# Changes to a Minibinder for Glutathione Transferase

The target was glutathione transferase from Eubrachyura.

Target sequence: MPEYKLTYFNGRGMGELIRWIFLYGKIPFTQERVELSEWPERKKATLGGKLPTLEVDGELLLQSSAIGRYLATKAGLVPQCSWRAAQCDALVDTFKDVLFALFDIV

Starting binder sequence: SSKKLKEKVKELEKKIDENDEFLDEFQKDLLKDLAKAISDSNASDESKEKVIDLLIKFVEKVKNPSIDYLFFFLFSEPFSFFIDLLSN

Structure prediction before any mutation:
Amino acid sequence: MPEYKLTYFNGRGMGELIRWIFLYGKIPFTQERVELSEWPERKKATLGGKLPTLEVDGELLLQSSAIGRYLATKAGLVPQCSWRAAQCDALVDTFKDVLFALFDIV
Amino acid sequence: SSKKLKEKVKELEKKIDENDEFLDEFQKDLLKDLAKAISDSNASDESKEKVIDLLIKFVEKVKNPSIDYLFFFLFSEPFSFFIDLLSN
Repeated sequence: MPEYKLTYFNGRGMGELIRWIFLYGKIPFTQERVELSEWPERKKATLGGKLPTLEVDGELLLQSSAIGRYLATKAGLVPQCSWRAAQCDALVDTFKDVLFALFDIV
Repeated sequence: SSKKLKEKVKELEKKIDENDEFLDEFQKDLLKDLAKAISDSNASDESKEKVIDLLIKFVEKVKNPSIDYLFFFLFSEPFSFFIDLLSN
């Protein structure tokens, strides 16, 4: 089983969805939580200049949607049928829209 | 605008209740509690309406018979988290 390390901001956003996929699938991982005060400096050393990032045996995967889809596949959450998988992606994207809109009103 | 928001919340509640095949009673109650917390929050009516519209779209997509991705919604803890934030 690959070694997974998730890096994300402390306590917010799409990192929480990814964390829940790990927990649901009972997939062991380590995490590094980046404080908002650390981000300006840490961003300079972060490939792609954004969080989250996922290390898979030391190799980086970027973009929260791609990370989520990869882990969801590992957790058995994504059907093998491409049409049903596309419907799953659409639902996840809609969920992301809801989360961002909720962040705007808190 | 306040009348429009109330109409949208009622529409959302109807969509939630119609989803007997894919939402259990806990998930339905959670979504309704979230809608109430949004409605009661200090945000503008425009911002509240945007979130309610997105929730309607979300619930409509959960009616899709492609059931495997419903496991993503075992992560309803984000909604509980936001209910707590909006209520404080």

All structures and effects on binding were computed predictions, not measurements.

## Trial 1: K61Q

K61Q left the starting design a stronger predicted binder. In the binder's third helix, K61 had rested against target L91 and T94. Glutamine stayed against L91 and formed hydrogen bonds to its backbone and to T94. A neutral amide can both donate and accept hydrogen bonds, and it probably suited this partly nonpolar site better than a charged amine. The variant became the running best.

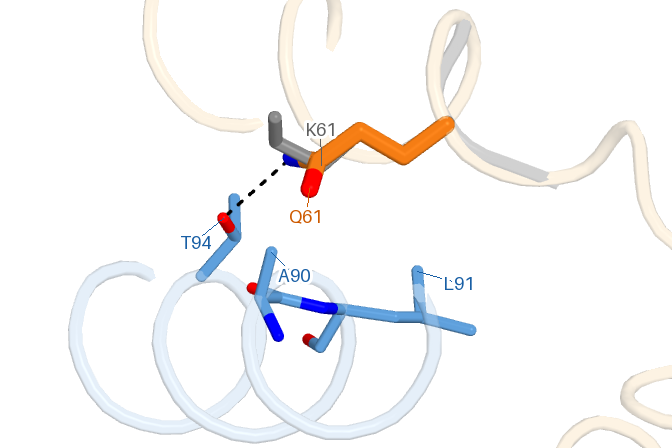
K61Q beside target A90, L91 and T94, with the old side chain in gray, the new one in orange and target residues in blue. Dashes in these pictures mark polar contacts in a single prediction; the text counts only contacts that most of the models share.

## Trial 2: F71A and F75Y

The F71A/F75Y variant, built from the running best, was predicted to bind about as well. Binder position 71 had no lasting target contact as either phenylalanine or alanine. Binder F75 had lain against target L91 and F95, and tyrosine gave up this packing. Meanwhile, binder E77 no longer sat close to the like charge of target E16, which may have offset the loss. Neither change was kept.

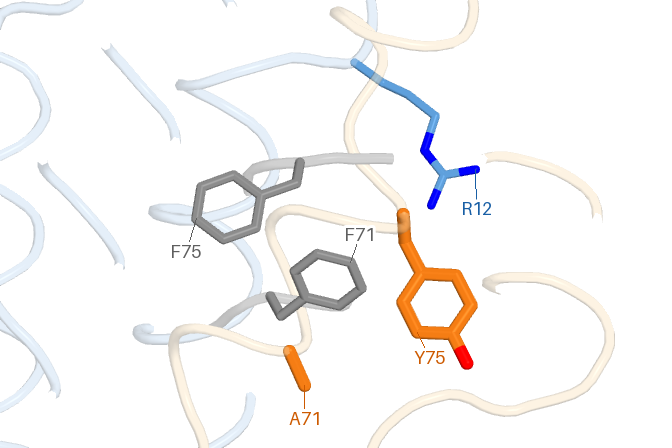
F75Y and F71A with target R12, the old binder superimposed on the new pose.

## Trial 3: S47F

For S47F, the predicted binding outlook was strongly negative. S47, in the binder's third helix, had only grazed target I105. With phenylalanine there, the binder could not be placed reliably on the target. The ring may have been too bulky for the site, although no dependable structure was available to confirm this. Serine was retained.

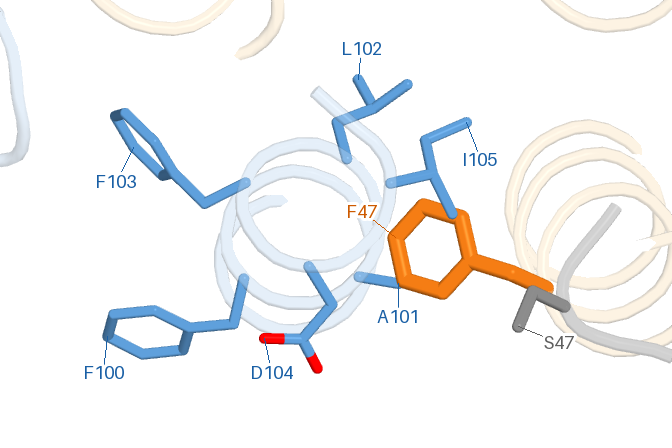
S47F near target residues F100 to I105, the variant superimposed on the earlier design's pose.

## Trial 4: L74T, F75Y and L85N

Relative to the running best, L74T, F75Y and L85N did not appreciably alter the modelled association. Binder L74 had contacted target L17 and W20, and binder F75 had contacted target L91 and F95. Neither replacement held a steady contact. Binder N85 merely brushed target V106, against which leucine had packed. The contacts did not explain why these losses cost so little, and the changes were dropped.

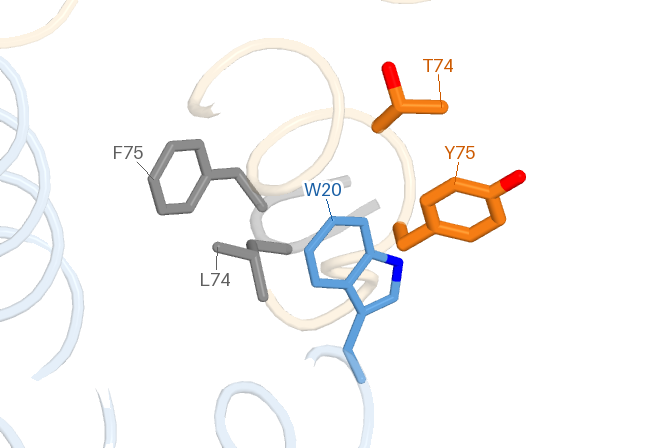
L74T and F75Y with target W20, the old binder overlaid on the new pose.

## Trial 5: N64P, F73Q and E77D

Following N64P, F73Q and E77D, the predicted complex was about equally stable. Binder position 64 lost a marginal contact with target R84, and position 73 lost its packing against target W20. Binder E77 had formed a salt bridge with target R12 while lying near the negative target E16. The shorter aspartate had neither interaction and instead packed against W20 and hydrogen-bonded to it. Gains and losses may have cancelled, and the running best stood.

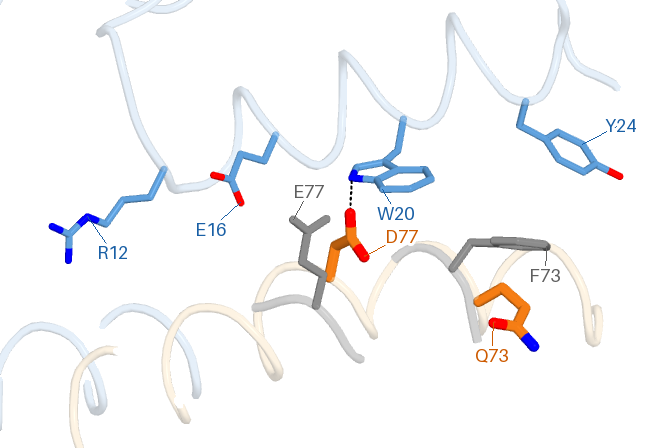
E77D and F73Q with target R12, E16, W20 and Y24.

## Trial 6: F75Y

F75Y alone left the design an equally good binder in the prediction. In the binder's fifth helix, phenylalanine had touched target L91 and F95, whereas tyrosine here met L17, V92 and F95. With no accompanying change, the added hydroxyl appeared tolerable but offered no advantage, so F75 stayed.

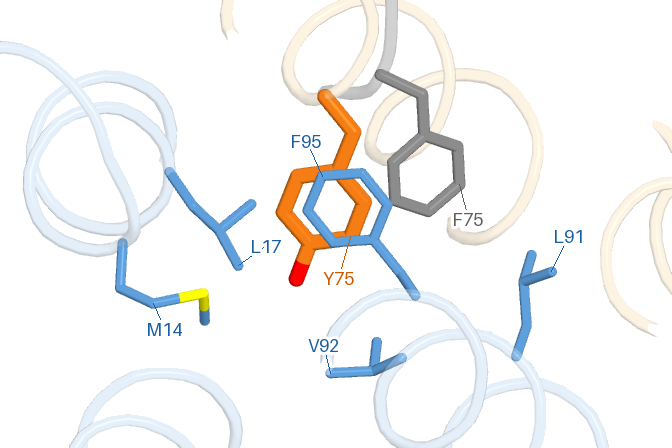
F75Y among target M14, L17, L91, V92 and F95.

## Trial 7: F73W and E77L

The F73W/E77L variant was built from the running best and was computed to bind neither more strongly nor more weakly. Tryptophan at binder position 73 lost the contact with target W20. Leucine at position 77 only skimmed target R12 and E16. Removing that charge eliminated both an attraction to R12 and a repulsion from E16, plausibly an even trade. Neither change was carried forward.

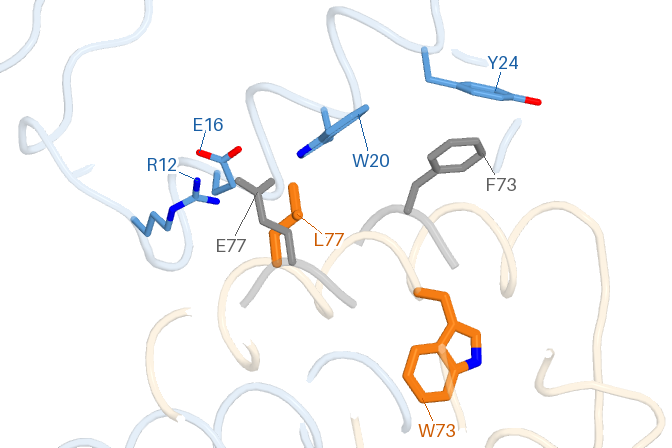
E77L and F73W with target R12, E16, W20 and Y24.

## Trial 8: F82Y

The predicted binding outlook for F82Y was neutral. Both rings at binder position 82 nestled against target L99, L102, F103 and V106. This nonpolar patch seemed to be served by the ring itself, and the hydroxyl gained no hydrogen bond to the target. Phenylalanine was retained.

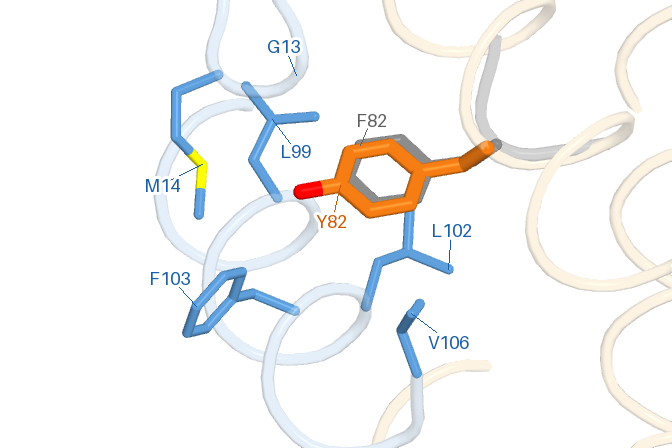
F82Y with target residues including L99, L102, F103 and V106.

## Trial 9: S47I and F75V

Relative to the running best, S47I and F75V greatly weakened the predicted association. Binder S47 had lightly touched target I105, and binder F75 had packed against target L91 and F95, but the variant yielded no trustworthy arrangement of the complex. The resemblance to S47F suggested that position 47 tolerated large hydrophobic side chains poorly, though loss of the ring at 75 could also have contributed. Both changes were discarded.

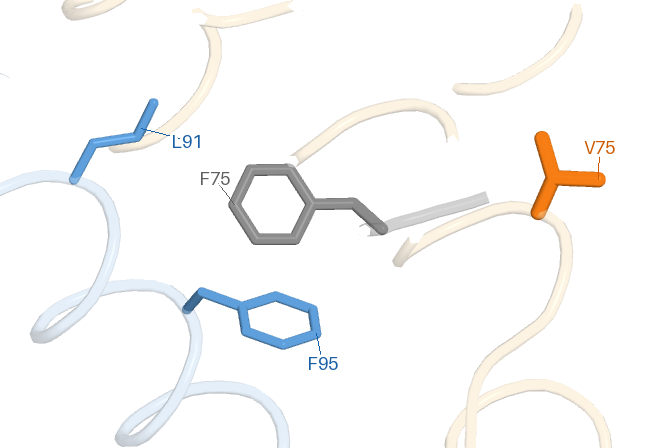
F75V with target L91 and F95, the variant overlaid on the earlier design's pose.

## Trial 10: P65A, L70F and L74P

Following P65A, L70F and L74P, the modelled complex was more stable. Binder A65 just reached target C88 and L91, where proline had made no lasting contact. Binder F70 lost leucine's faint contact with target L77, and binder P74 preserved the packing against target L17 and W20.

Other gains lay away from the changed residues. Binder Q61 added a hydrogen bond to the backbone of target A90 and packing against T94, while binder Y69 settled against target L77. Because proline restricts the backbone, removing it from one loop and adding it to another may have reseated the intervening helix. No single change could be credited, and all three entered the running best.

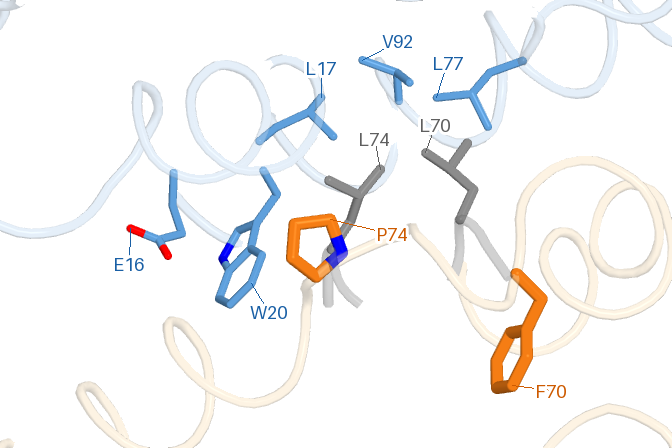
L74P and L70F with target E16, L17, W20, L77 and V92.

## Trial 11: F73Q

F73Q left the design about as good a predicted binder as before. In the new running best, binder F73 lay against target L17, L91, V92 and F95, and glutamine kept none of these contacts. Binder Q61 also lost its interactions with target A90 and its packing against T94, while binder N64 gained contact with target Q87. The contacts did not account for so mild an outcome. F73 was retained.

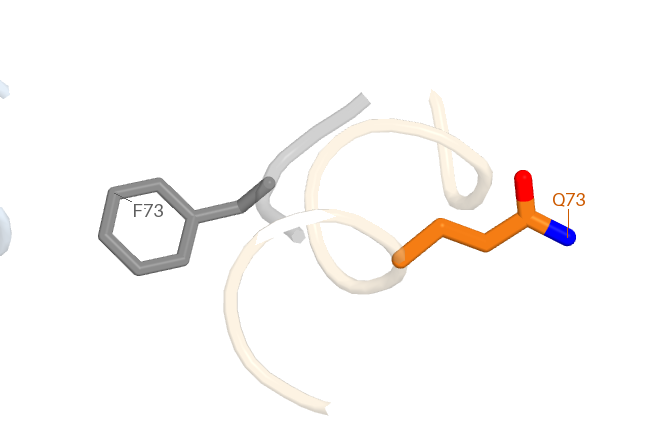
F73Q, the old binder superimposed on the new pose, with no target residue near enough to be drawn.

## Trial 12: F72L

The F72L variant, made from the running best, was neither stronger nor weaker in predicted binding. Neither side chain at this position in the binder's fourth helix engaged the target consistently, which probably explained the tolerance. Neighboring binder F73 lost its contact with target L91 at no evident cost. The change was not kept.

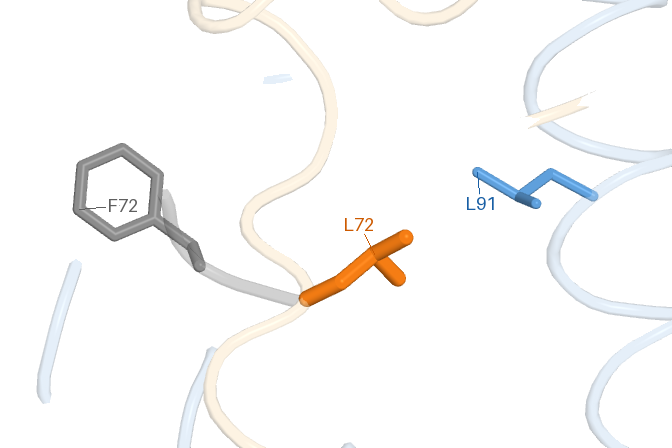
F72L with target L91, the old binder overlaid on the new pose.

## Trial 13: E77D and F81D

For E77D with F81D, the computed binding outlook was positive. Binder F81 had made no regular target contact, but D81 formed a salt bridge with target R12. Binder position 77 exchanged its own salt bridge for packing against R12 and remained near target E16. Elsewhere, binder N64 gained contact with target Q87, and binder Q61 lost its hydrogen bond to target A90 and its packing against T94.

Position 81 may have been the better place from which to pair with R12, since its acid had no close approach to E16. E77D had also appeared in a neutral combination in trial 5, but neither change was tested alone. Both joined the running best.

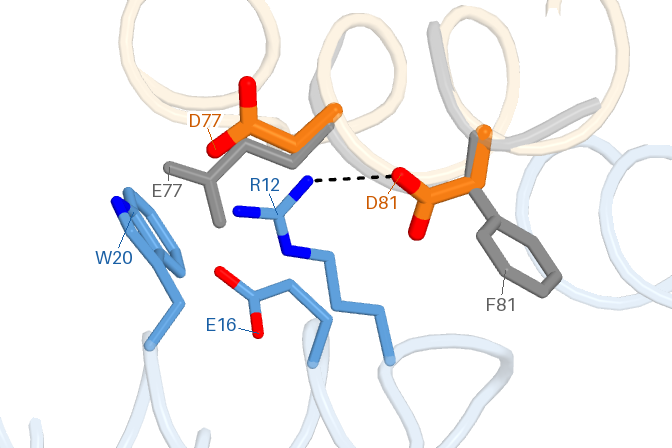
E77D and F81D with target R12, E16 and W20.

## Trial 14: L55F, F58L and F70W

Relative to the running best, L55F, F58L and F70W left the predicted association essentially unaltered. Binder F55 kept target V98 and added L102. Binder L58 kept target F95 but traded L91 for T94 and V98. Binder F70 by now touched target L91, and tryptophan extended this to V92 and F95. Binder K57, Q61 and V62 gained packing, while N64, P74 and F75 lost some. Packing thus seemed redistributed rather than improved, and the changes were set aside.

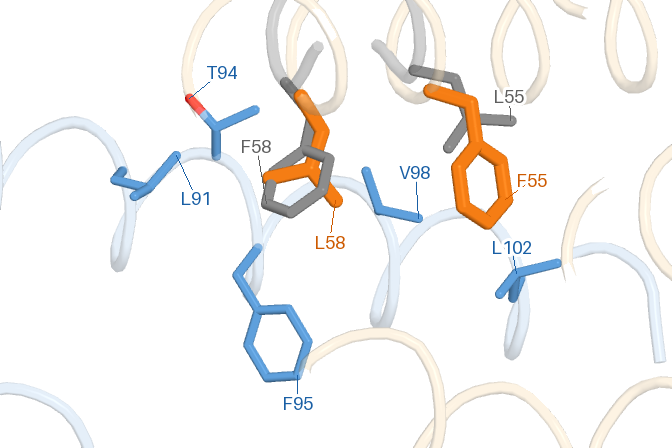
F58L and L55F with target L91, T94, F95, V98 and L102.

## Trial 15: L34V and P78N

Following L34V and P78N, the complex was expected to be about equally stable. Shortening binder L34 removed its contact with target L102. Binder P78 had rested against target E16 and F95, whereas asparagine met G13, F95 and L99 and hydrogen-bonded to the G13 backbone. Binder Y69 lost contact with target L77, as did binder F79 with target L99. The new bond may have balanced the lost packing. Neither change was kept.

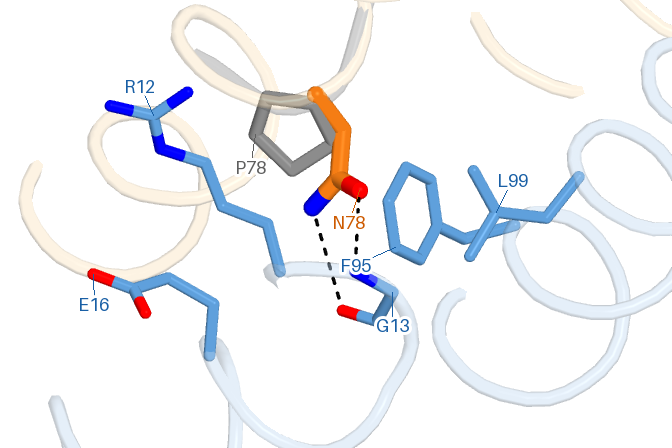
P78N with target R12, G13, E16, F95 and L99.

## Trial 16: S66Q

S66Q left the design a binder of similar predicted strength. In a binder loop, serine had grazed target R84 and C88, and glutamine grazed only R84. The position was probably too peripheral to matter much. New packing of binder Q61 against target T94 and of binder I67 against target C88 brought no clear benefit, and S66 stayed.

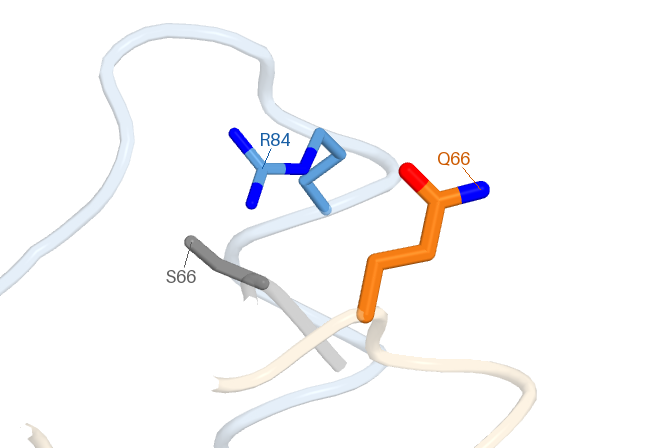
S66Q beside target R84.

## Trial 17: Y69K, F72M and S80A

The Y69K/F72M/S80A variant was built from the running best and roughly matched it in modelled binding. Binder Y69 had packed against target L77 and C88, while lysine only brushed target Y24. Binder position 72 remained in faint contact with target W20, and position 80 held no steady contact in either form. The tyrosine's packing therefore appeared dispensable in this combination. The running best was unchanged.

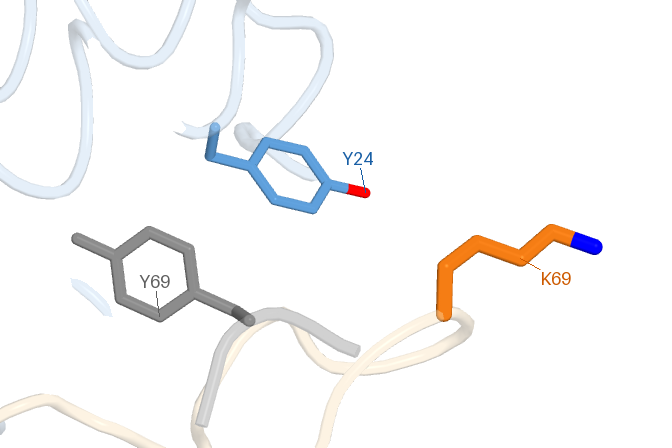
Y69K with target Y24, the old binder superimposed on the new pose.

## Trial 18: P78V

The predicted binding outlook for P78V was positive. In the binder's fifth helix, valine kept proline's contacts with target E16 and F95 and added R12 and L99. Binder D77 no longer lay close to the like charge of E16, and binder Q61 regained its hydrogen bond to target A90 and its packing against T94. Asparagine had also reached L99 in trial 15, alongside L34V and without net gain, so valine's nonpolar surface or the eased repulsion may have made the difference. P78V was kept.

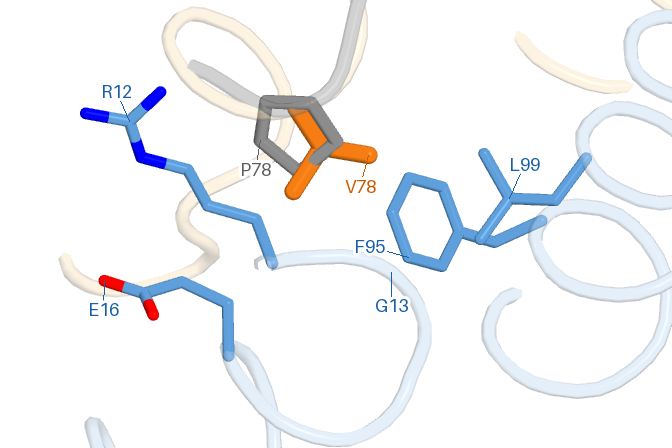
P78V with target R12, G13, E16, F95 and L99.

## The best design and what the target favored

The design from trial 18 was the best overall, with far better predicted binding than the start. It carried K61Q, P65A, L70F, L74P, E77D, P78V and F81D.

Final binder sequence: SSKKLKEKVKELEKKIDENDEFLDEFQKDLLKDLAKAISDSNASDESKEKVIDLLIKFVEQVKNASIDYFFFFPFSDVFSDFIDLLSN

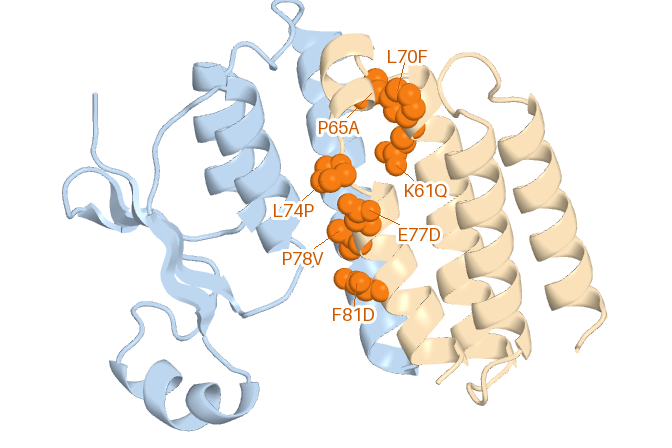
The whole final complex, with the target in pale blue, the binder in pale orange and side chains that differ from the start as orange spheres.

The predictions favored a broad hydrophobic face against target L91, F95, V98, L99, L102, I105 and V106. The binder supplied it through aliphatic L34, I38, V51, L54, L55, V62, L85 and L86, together with aromatic F58, F75, F79 and F82. Binder residues 72 to 74 covered the patch around target L17 and W20. Exchanges among large nonpolar or aromatic side chains were mostly neutral, and extra contacts did not reliably improve predicted binding.

Around that face, the predictions favored a hydrogen-bonding amide at binder position 61, facing target A90 and T94, and a compact nonpolar valine at 78, facing target F95 and L99. Each was supported by a single change. Aspartates at binder positions 77 and 81 beside target R12 were favored as a pair, and A65, F70 and P74 as a group. Placing an acid close to target E16 was a possible, lesser liability. The clearest thing to avoid was a bulky hydrophobic replacement for binder S47, which appeared in both variants whose predicted binding fell sharply.